Substitutions in a minibinder against a DUF2442 domain-containing protein

The target was a DUF2442 domain-containing protein from Hyphomicrobiales.

Target sequence: MTVLQIEIEDTRPVAAHCDSQHLHVTLADGRSLSAPLWWYPRLAKANEAARASIEFQPMGLHWPDIDEDISIASILRGQKAPGAIEPGQAA

Starting binder sequence: SNKYRVTIDLDNPEEVRRYARSDEVFVAIVKRYIEDGRLEHLRELKEFFEERLKREGEGYFSSEALEAYREAKRLV

The predicted pose of the binder on its target:
């Protein structure tokens, strides 16, 4: 058995939910993050049940019903998913 | 100051995939597989990253993760 031991920045998510416009995440170190849903087209187009079905990963979130992955690091650096269109520019 | 230690079984693909969704951890695992000469595991990890890359696009990942991926591609 081969193991890797490493010390990493604590970006563990411990809670998450979506409202009508934002993804909200709470981290183990007490930080709260919000990101606009329009950054994540799959998440924005999903029904409420699919958006609520969240699998917590060590450093990110996974939505199995829509196969969406969002790392906490990507939220912190402001990275949008492919195809994100800011509301009001989709005309 | 908010660091924590994680231990990853590098022979467990399910565990590797869970942790390697973090760019920082992906880079560390790639480096360790190269260092140890574990080319079969490196290929599997590279392929997992490729699936994610196709789905999310390059801009979703850090420069370090993309560079580690390119190194893995050169080797396997």
């Amino acid at each position: 058995m081969t193991v890797l031991q490493i010390e990493i920045e604590d970006t563990r998510p411990v809670a998450a939910h979506c409202d009508s416009q934002h993804l909200h995440v709470t981290l183990a170190d007490g930080r709260s993050l919000s990101a606009p849903l329009w950054w994540y087209p799959r998440l924005a187009k999903a029904n409420e049940a699919a958006r609520a079905s969240i699998e917590f990963q060590p450093m990110g979130l996974h939505w199995p019903d829509i196969d969406e992955d969002i790392s906490i690091a990507s939220i912190l650096r402001g990275q949008k998913a492919p195809g994100a269109i800011e509301p009001g520019q989709a005309a | 100051s908010n660091k924590y230690r994680v231990t990853i079984d590098l022979d467990n693909p399910e565990e590797v995939r869970r942790y390697a969704r973090s760019d920082e951890v992906f880079v560390a695992i790639v480096k360790r597989y190269i260092e140890d000469g574990r080319l079969e595991h490196l290929r599997e990890l590279k392929e997992f990253f490729e699936e994610r890359l196709k789905r999310e696009g390059e801009g979703y990942f850090s420069s370090e993760a993309l560079e580690a991926y390119r190194e893995a591609k050169r080797l396997v």

All structures and outcomes described here were computed, and none was measured in an experiment.

Variant 1. R38K was predicted to be tolerated, and the starting design remained the parent. In a binder loop, R38 had lain against target T2 and hydrogen-bonded to it, whereas the shorter lysine only grazed that residue. This contact therefore appeared to contribute little.

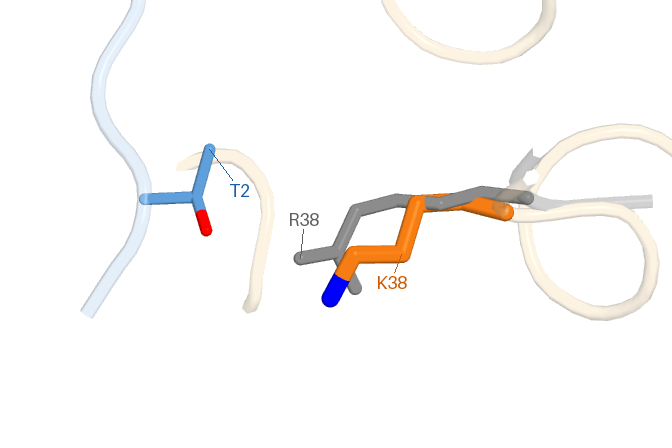
R38K near target T2, with the old side chain in gray, the new one in orange and target residues in blue. In every panel, a dashed line is a polar contact in that particular model; the description keeps to bonds found in a majority of the models.

Variant 2. With K3L+R5S+E56Q the modelled interface improved, and this variant became the parent. On the binder's first strand, K3 had rested on target I8, while leucine made only glancing contacts. Binder position 5 exchanged a salt bridge with target E7 for a hydrogen bond to target Q5. In the binder's third helix, E56 had paired with target R42 but also sat near the acidic E68 and D69; glutamine instead hydrogen-bonded to the D69 backbone. Relief of charge repulsion was a plausible benefit, although no substitution could be credited alone.

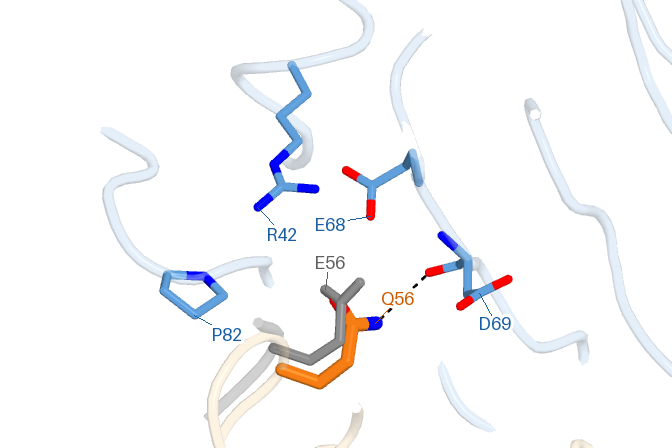
E56Q with target R42, E68, D69 and P82.

Variant 3. S5R left the binder about as likely to bind, by the model, and was not kept. Restoring arginine recovered the salt bridge with target E7 at the cost of the hydrogen bond to target Q5. Either polar contact seemed adequate, which suggested that the previous gain had come from binder position 3, position 56 or both.

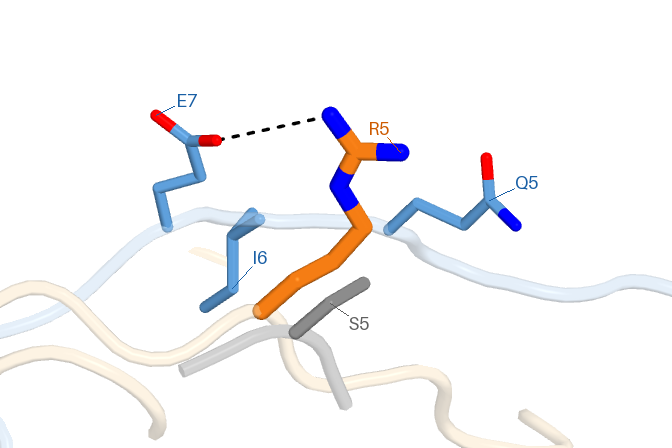
S5R with target Q5, I6 and E7.

Variant 4. Y60N was predicted to weaken binding, so the parent stood. From a binder loop, Y60 had leaned on target S74 and hydrogen-bonded to the backbone of target S71, while its own backbone bonded to target R77. Asparagine lost these interactions and merely brushed target Q79, A81 and P82. It probably lacked the reach and broad surface of the tyrosine ring.

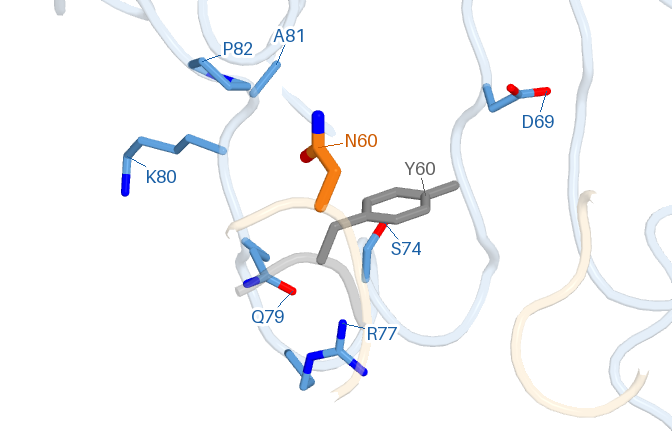
Y60N with target residues including S74, R77, Q79 and P82.

Variant 5. R21M was expected to hurt and was discarded. In the binder's first helix, R21 had contacted target Q57 and formed a salt bridge with target D69. Methionine settled against target S71 instead. A long but uncharged side chain apparently could not replace a positive charge beside this acidic part of the target.

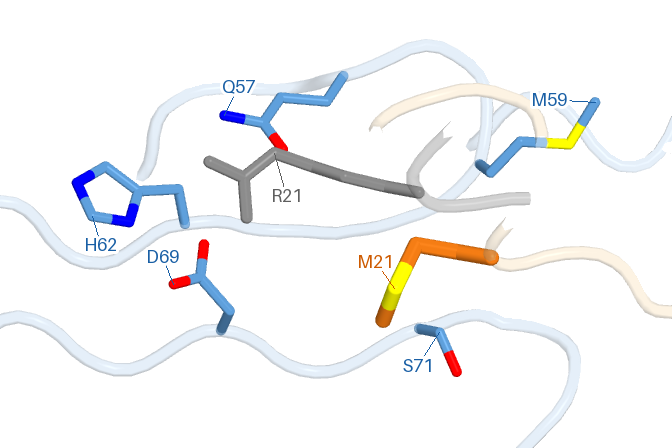
R21M with target Q57, M59, H62, D69 and S71.

Variant 6. Y4G made the binder far less likely to bind, by the model, and the parent was retained. Glycine preserved the backbone hydrogen bond from the binder's first strand to target I8, but the ring's contacts with target D10 and R12 disappeared. So did the nearby backbone bond between binder N2 and target D10. Glycine both removes contact surface and makes a strand more flexible, and either effect could have loosened this end of the pairing.

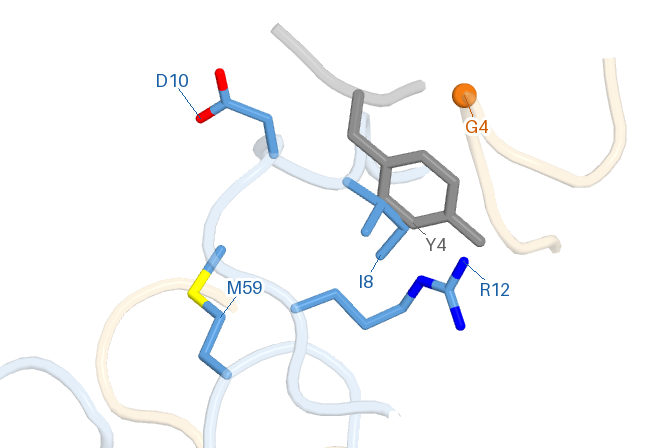
Y4G with target I8, D10, R12 and M59.

Variant 7. V25T produced no clear change in predicted binding and was not adopted. In the binder's second helix, V25 had touched target I8, and threonine touched target I6, I8 and M59. The two side chains are similar in size and branching. The wider contact may have been offset by the cost of placing a hydroxyl among hydrophobic residues.

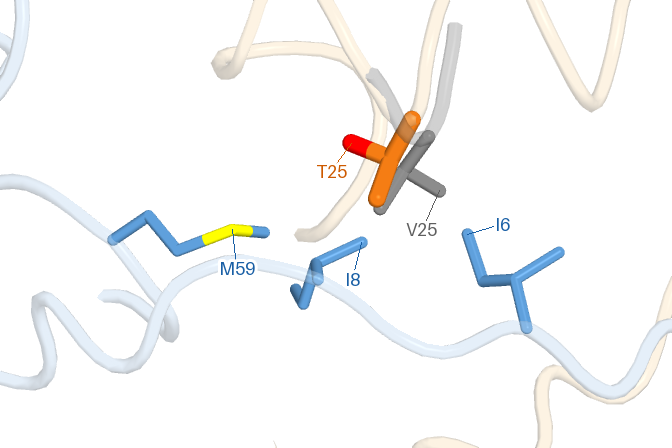
V25T with target I6, I8 and M59.

Variant 8. The modelled interface deteriorated with D9Q+G57F+Y60T, and none of the three was carried forward. On the binder's first strand, glutamine largely gave up the contact that D9 had made with target M1. In the binder loop, F57 gained a firmer contact with target P82, but T60 lost the tyrosine's interactions with target S71, S74 and R77. Given variant 4, removing the tyrosine was a likely contributor, though its share was not isolated.

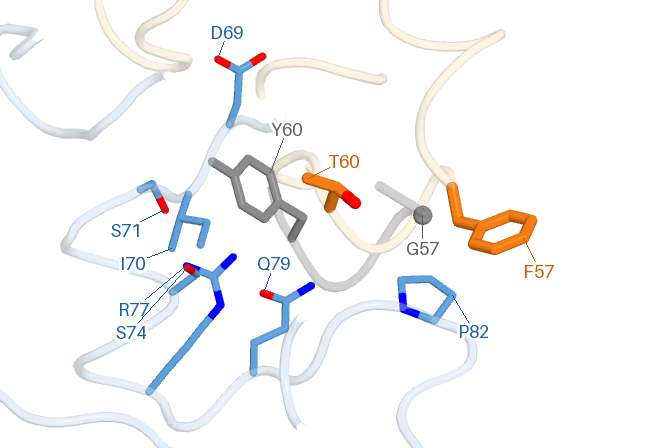
Y60T and G57F with target residues including S71, S74, R77 and P82.

Variant 9. L3I was predicted to be neutral, leaving the parent unchanged. Leucine had only skimmed target residues E7 through D10, while isoleucine sat more closely against target E7. This strand position seemed indifferent to the shape of the two isomers.

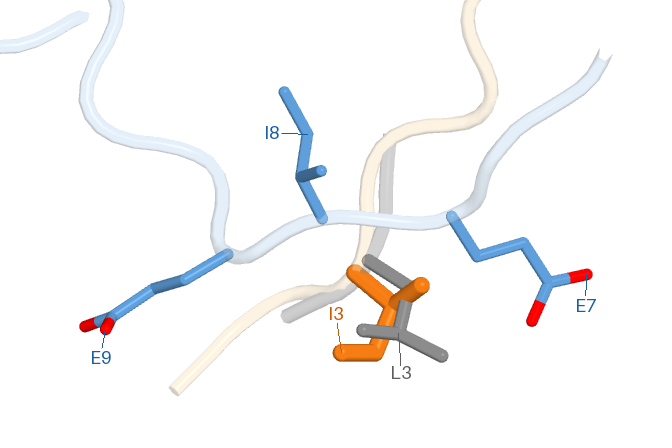
L3I with target E7, I8 and E9.

Variant 10. L10E was predicted to be tolerated but was not kept. In the loop after the binder's first strand, glutamate retained leucine's backbone hydrogen bond to target T2 and its contacts with target T2, V3 and L4. Backbone bonding does not require a particular side chain, and glutamate's methylene groups may have supplied enough nonpolar surface.

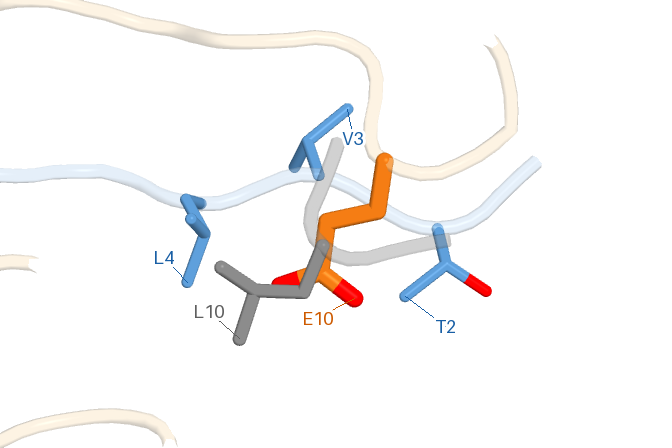
L10E with target T2, V3 and L4.

Variant 11. E24P was predicted to strengthen binding and gave the next parent. Near the start of the binder's second helix, glutamate had lain against target I8, whereas proline lay against target M59. Binder S22 also gained a hydrogen bond to the backbone of M59, and binder R21 gained one to target H62. Proline is often well accommodated in a helix's first turn, where it may have steadied this segment while offering a nonpolar ring to the methionine.

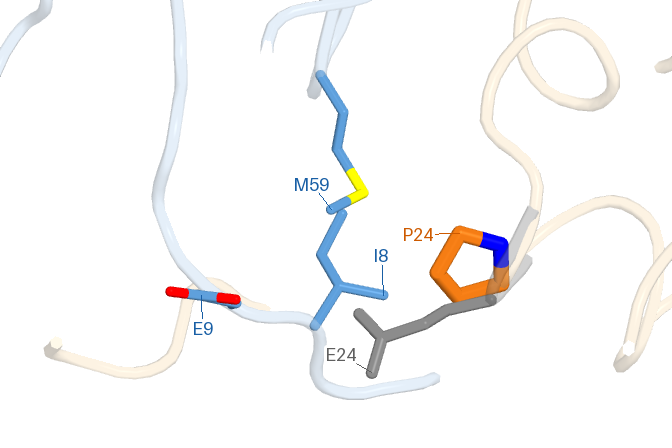
E24P with target I8, E9 and M59.

Variant 12. R55Q was predicted to be severely damaging, and the parent stood. In the binder's third helix, R55 had formed a salt bridge with target D67 despite lying close to the positive target R42. Glutamine still touched both residues but offered D67 only a neutral hydrogen bond. The charge pairing evidently mattered much more than any repulsion from R42.

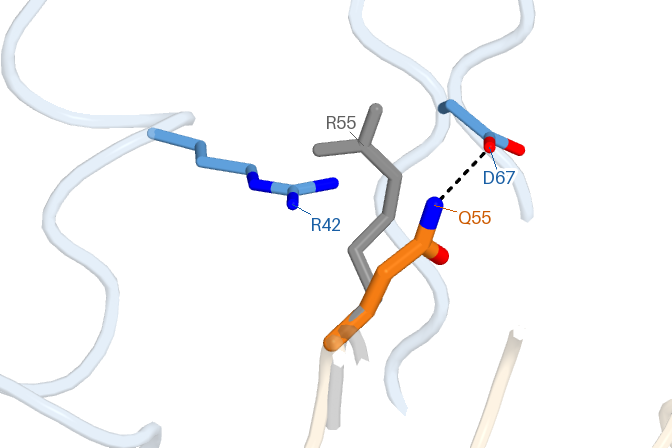
R55Q with target R42 and D67.

Variant 13. Y60D made the binder less likely to bind, by the model, and was dropped. In the current parent, the tyrosine had covered target D69, I70, S71 and S74 and hydrogen-bonded to the S71 backbone. Aspartate kept only the bond from its own backbone to target R77. As with asparagine and threonine, a small polar side chain seemed unable to stand in for the ring.

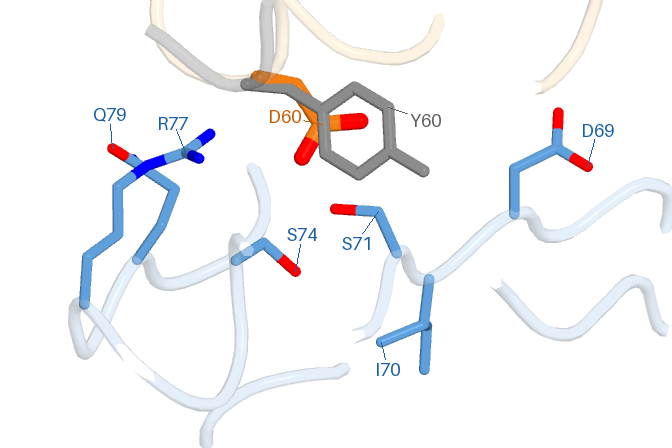
Y60D with target D69, I70, S71, S74, R77 and Q79.

Variant 14. L10S+D11M+R32K was expected to hurt greatly and was discarded. In the parent, binder L10 had engaged target T2 and L4, while binder D11 and the second-helix residue R32 had hydrogen-bonded to the backbones of target T2 and V3, respectively. The variant could not be placed reliably on the target, so its new contacts were unknown. Altering these neighboring interactions together may have released this end of the strand pairing, but no single substitution could be blamed.

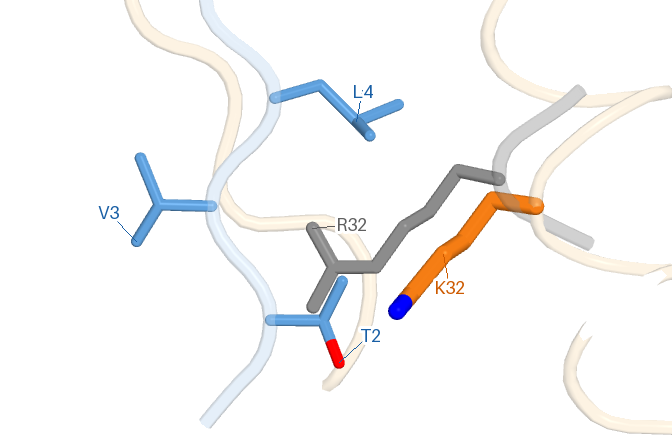
R32K with target T2, V3 and L4.

Variant 15. With Y4F+R38Y+R52K the modelled interface deteriorated sharply, and the parent was retained. Binder F4 kept the contacts with target I8, D10 and R12, and binder Y38 kept those with target T2. In the binder's third helix, however, K52 scarcely reached target D69, with which R52 had formed a salt bridge. Binder S22 and P24 also lost their hold on target M59. These losses may have contributed, but the contacts did not fully explain so large a decline.

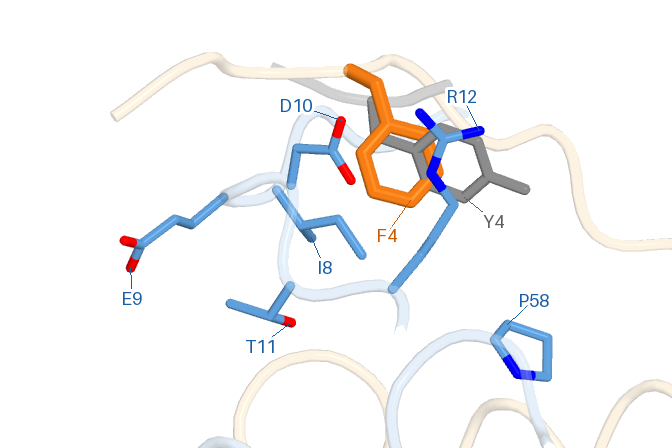
Y4F with target residues including I8, D10 and R12.

Variant 16. V25I was predicted to be advantageous and was carried forward. Valine had contacted target I6 and I8; isoleucine kept both and also reached target P58. Its extra carbon probably filled this hydrophobic patch more completely, which the valine-sized threonine could not have done.

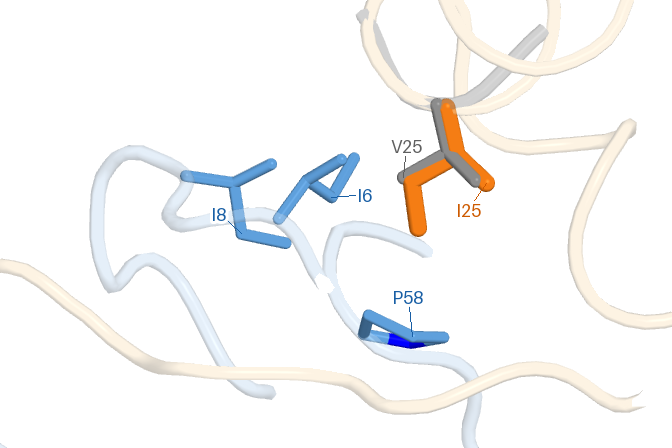
V25I with target I6, I8 and P58.

The best design overall was this last variant, carrying K3L+R5S+E24P+V25I+E56Q. It had a confidently modelled interface and was predicted to be far more likely to bind than the starting design.

Final binder sequence: SNLYSVTIDLDNPEEVRRYARSDPIFVAIVKRYIEDGRLEHLRELKEFFEERLKRQGEGYFSSEALEAYREAKRLV

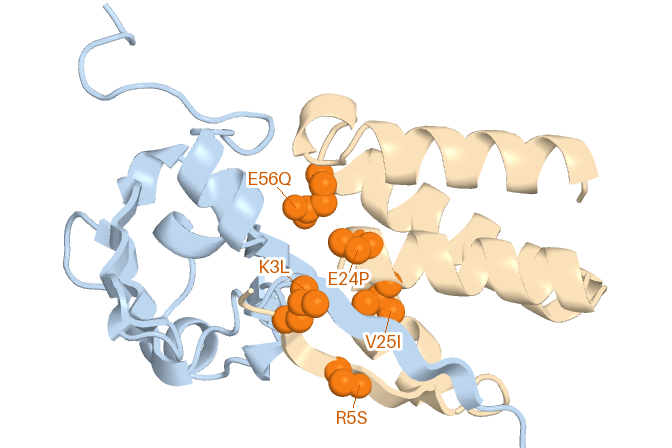
The whole final complex, with the target in pale blue, the binder in pale orange and the side chains that differ from the start as orange spheres.

The predictions favored a binder strand paired antiparallel with the target, through backbone hydrogen bonds from binder N2, Y4, V6, I8 and L10 to target D10, I8, I6, L4 and T2. Along it, they favored the aromatic binder Y4 against target D10 and R12, and disfavored glycine there. Beside the strand, the hydrophobic surface of target I6, I8, P58 and M59 was best matched by proline at binder position 24 and isoleucine at 25.

At the acidic target residues D67 and D69, the predictions favored arginine at binder positions 21 and 55, with R52 and a neutral Q56 as less certain contributors. Binder position 60 did best with tyrosine lying across target D69, I70, S71 and S74. Binder positions 3, 5, 10 and 38 accepted the single substitutions tried. The changes to avoid, by the model, were removing the charge at binder position 21 or 55, putting a small polar residue at 60, and making either of the combined substitutions L10S+D11M+R32K and Y4F+R38Y+R52K.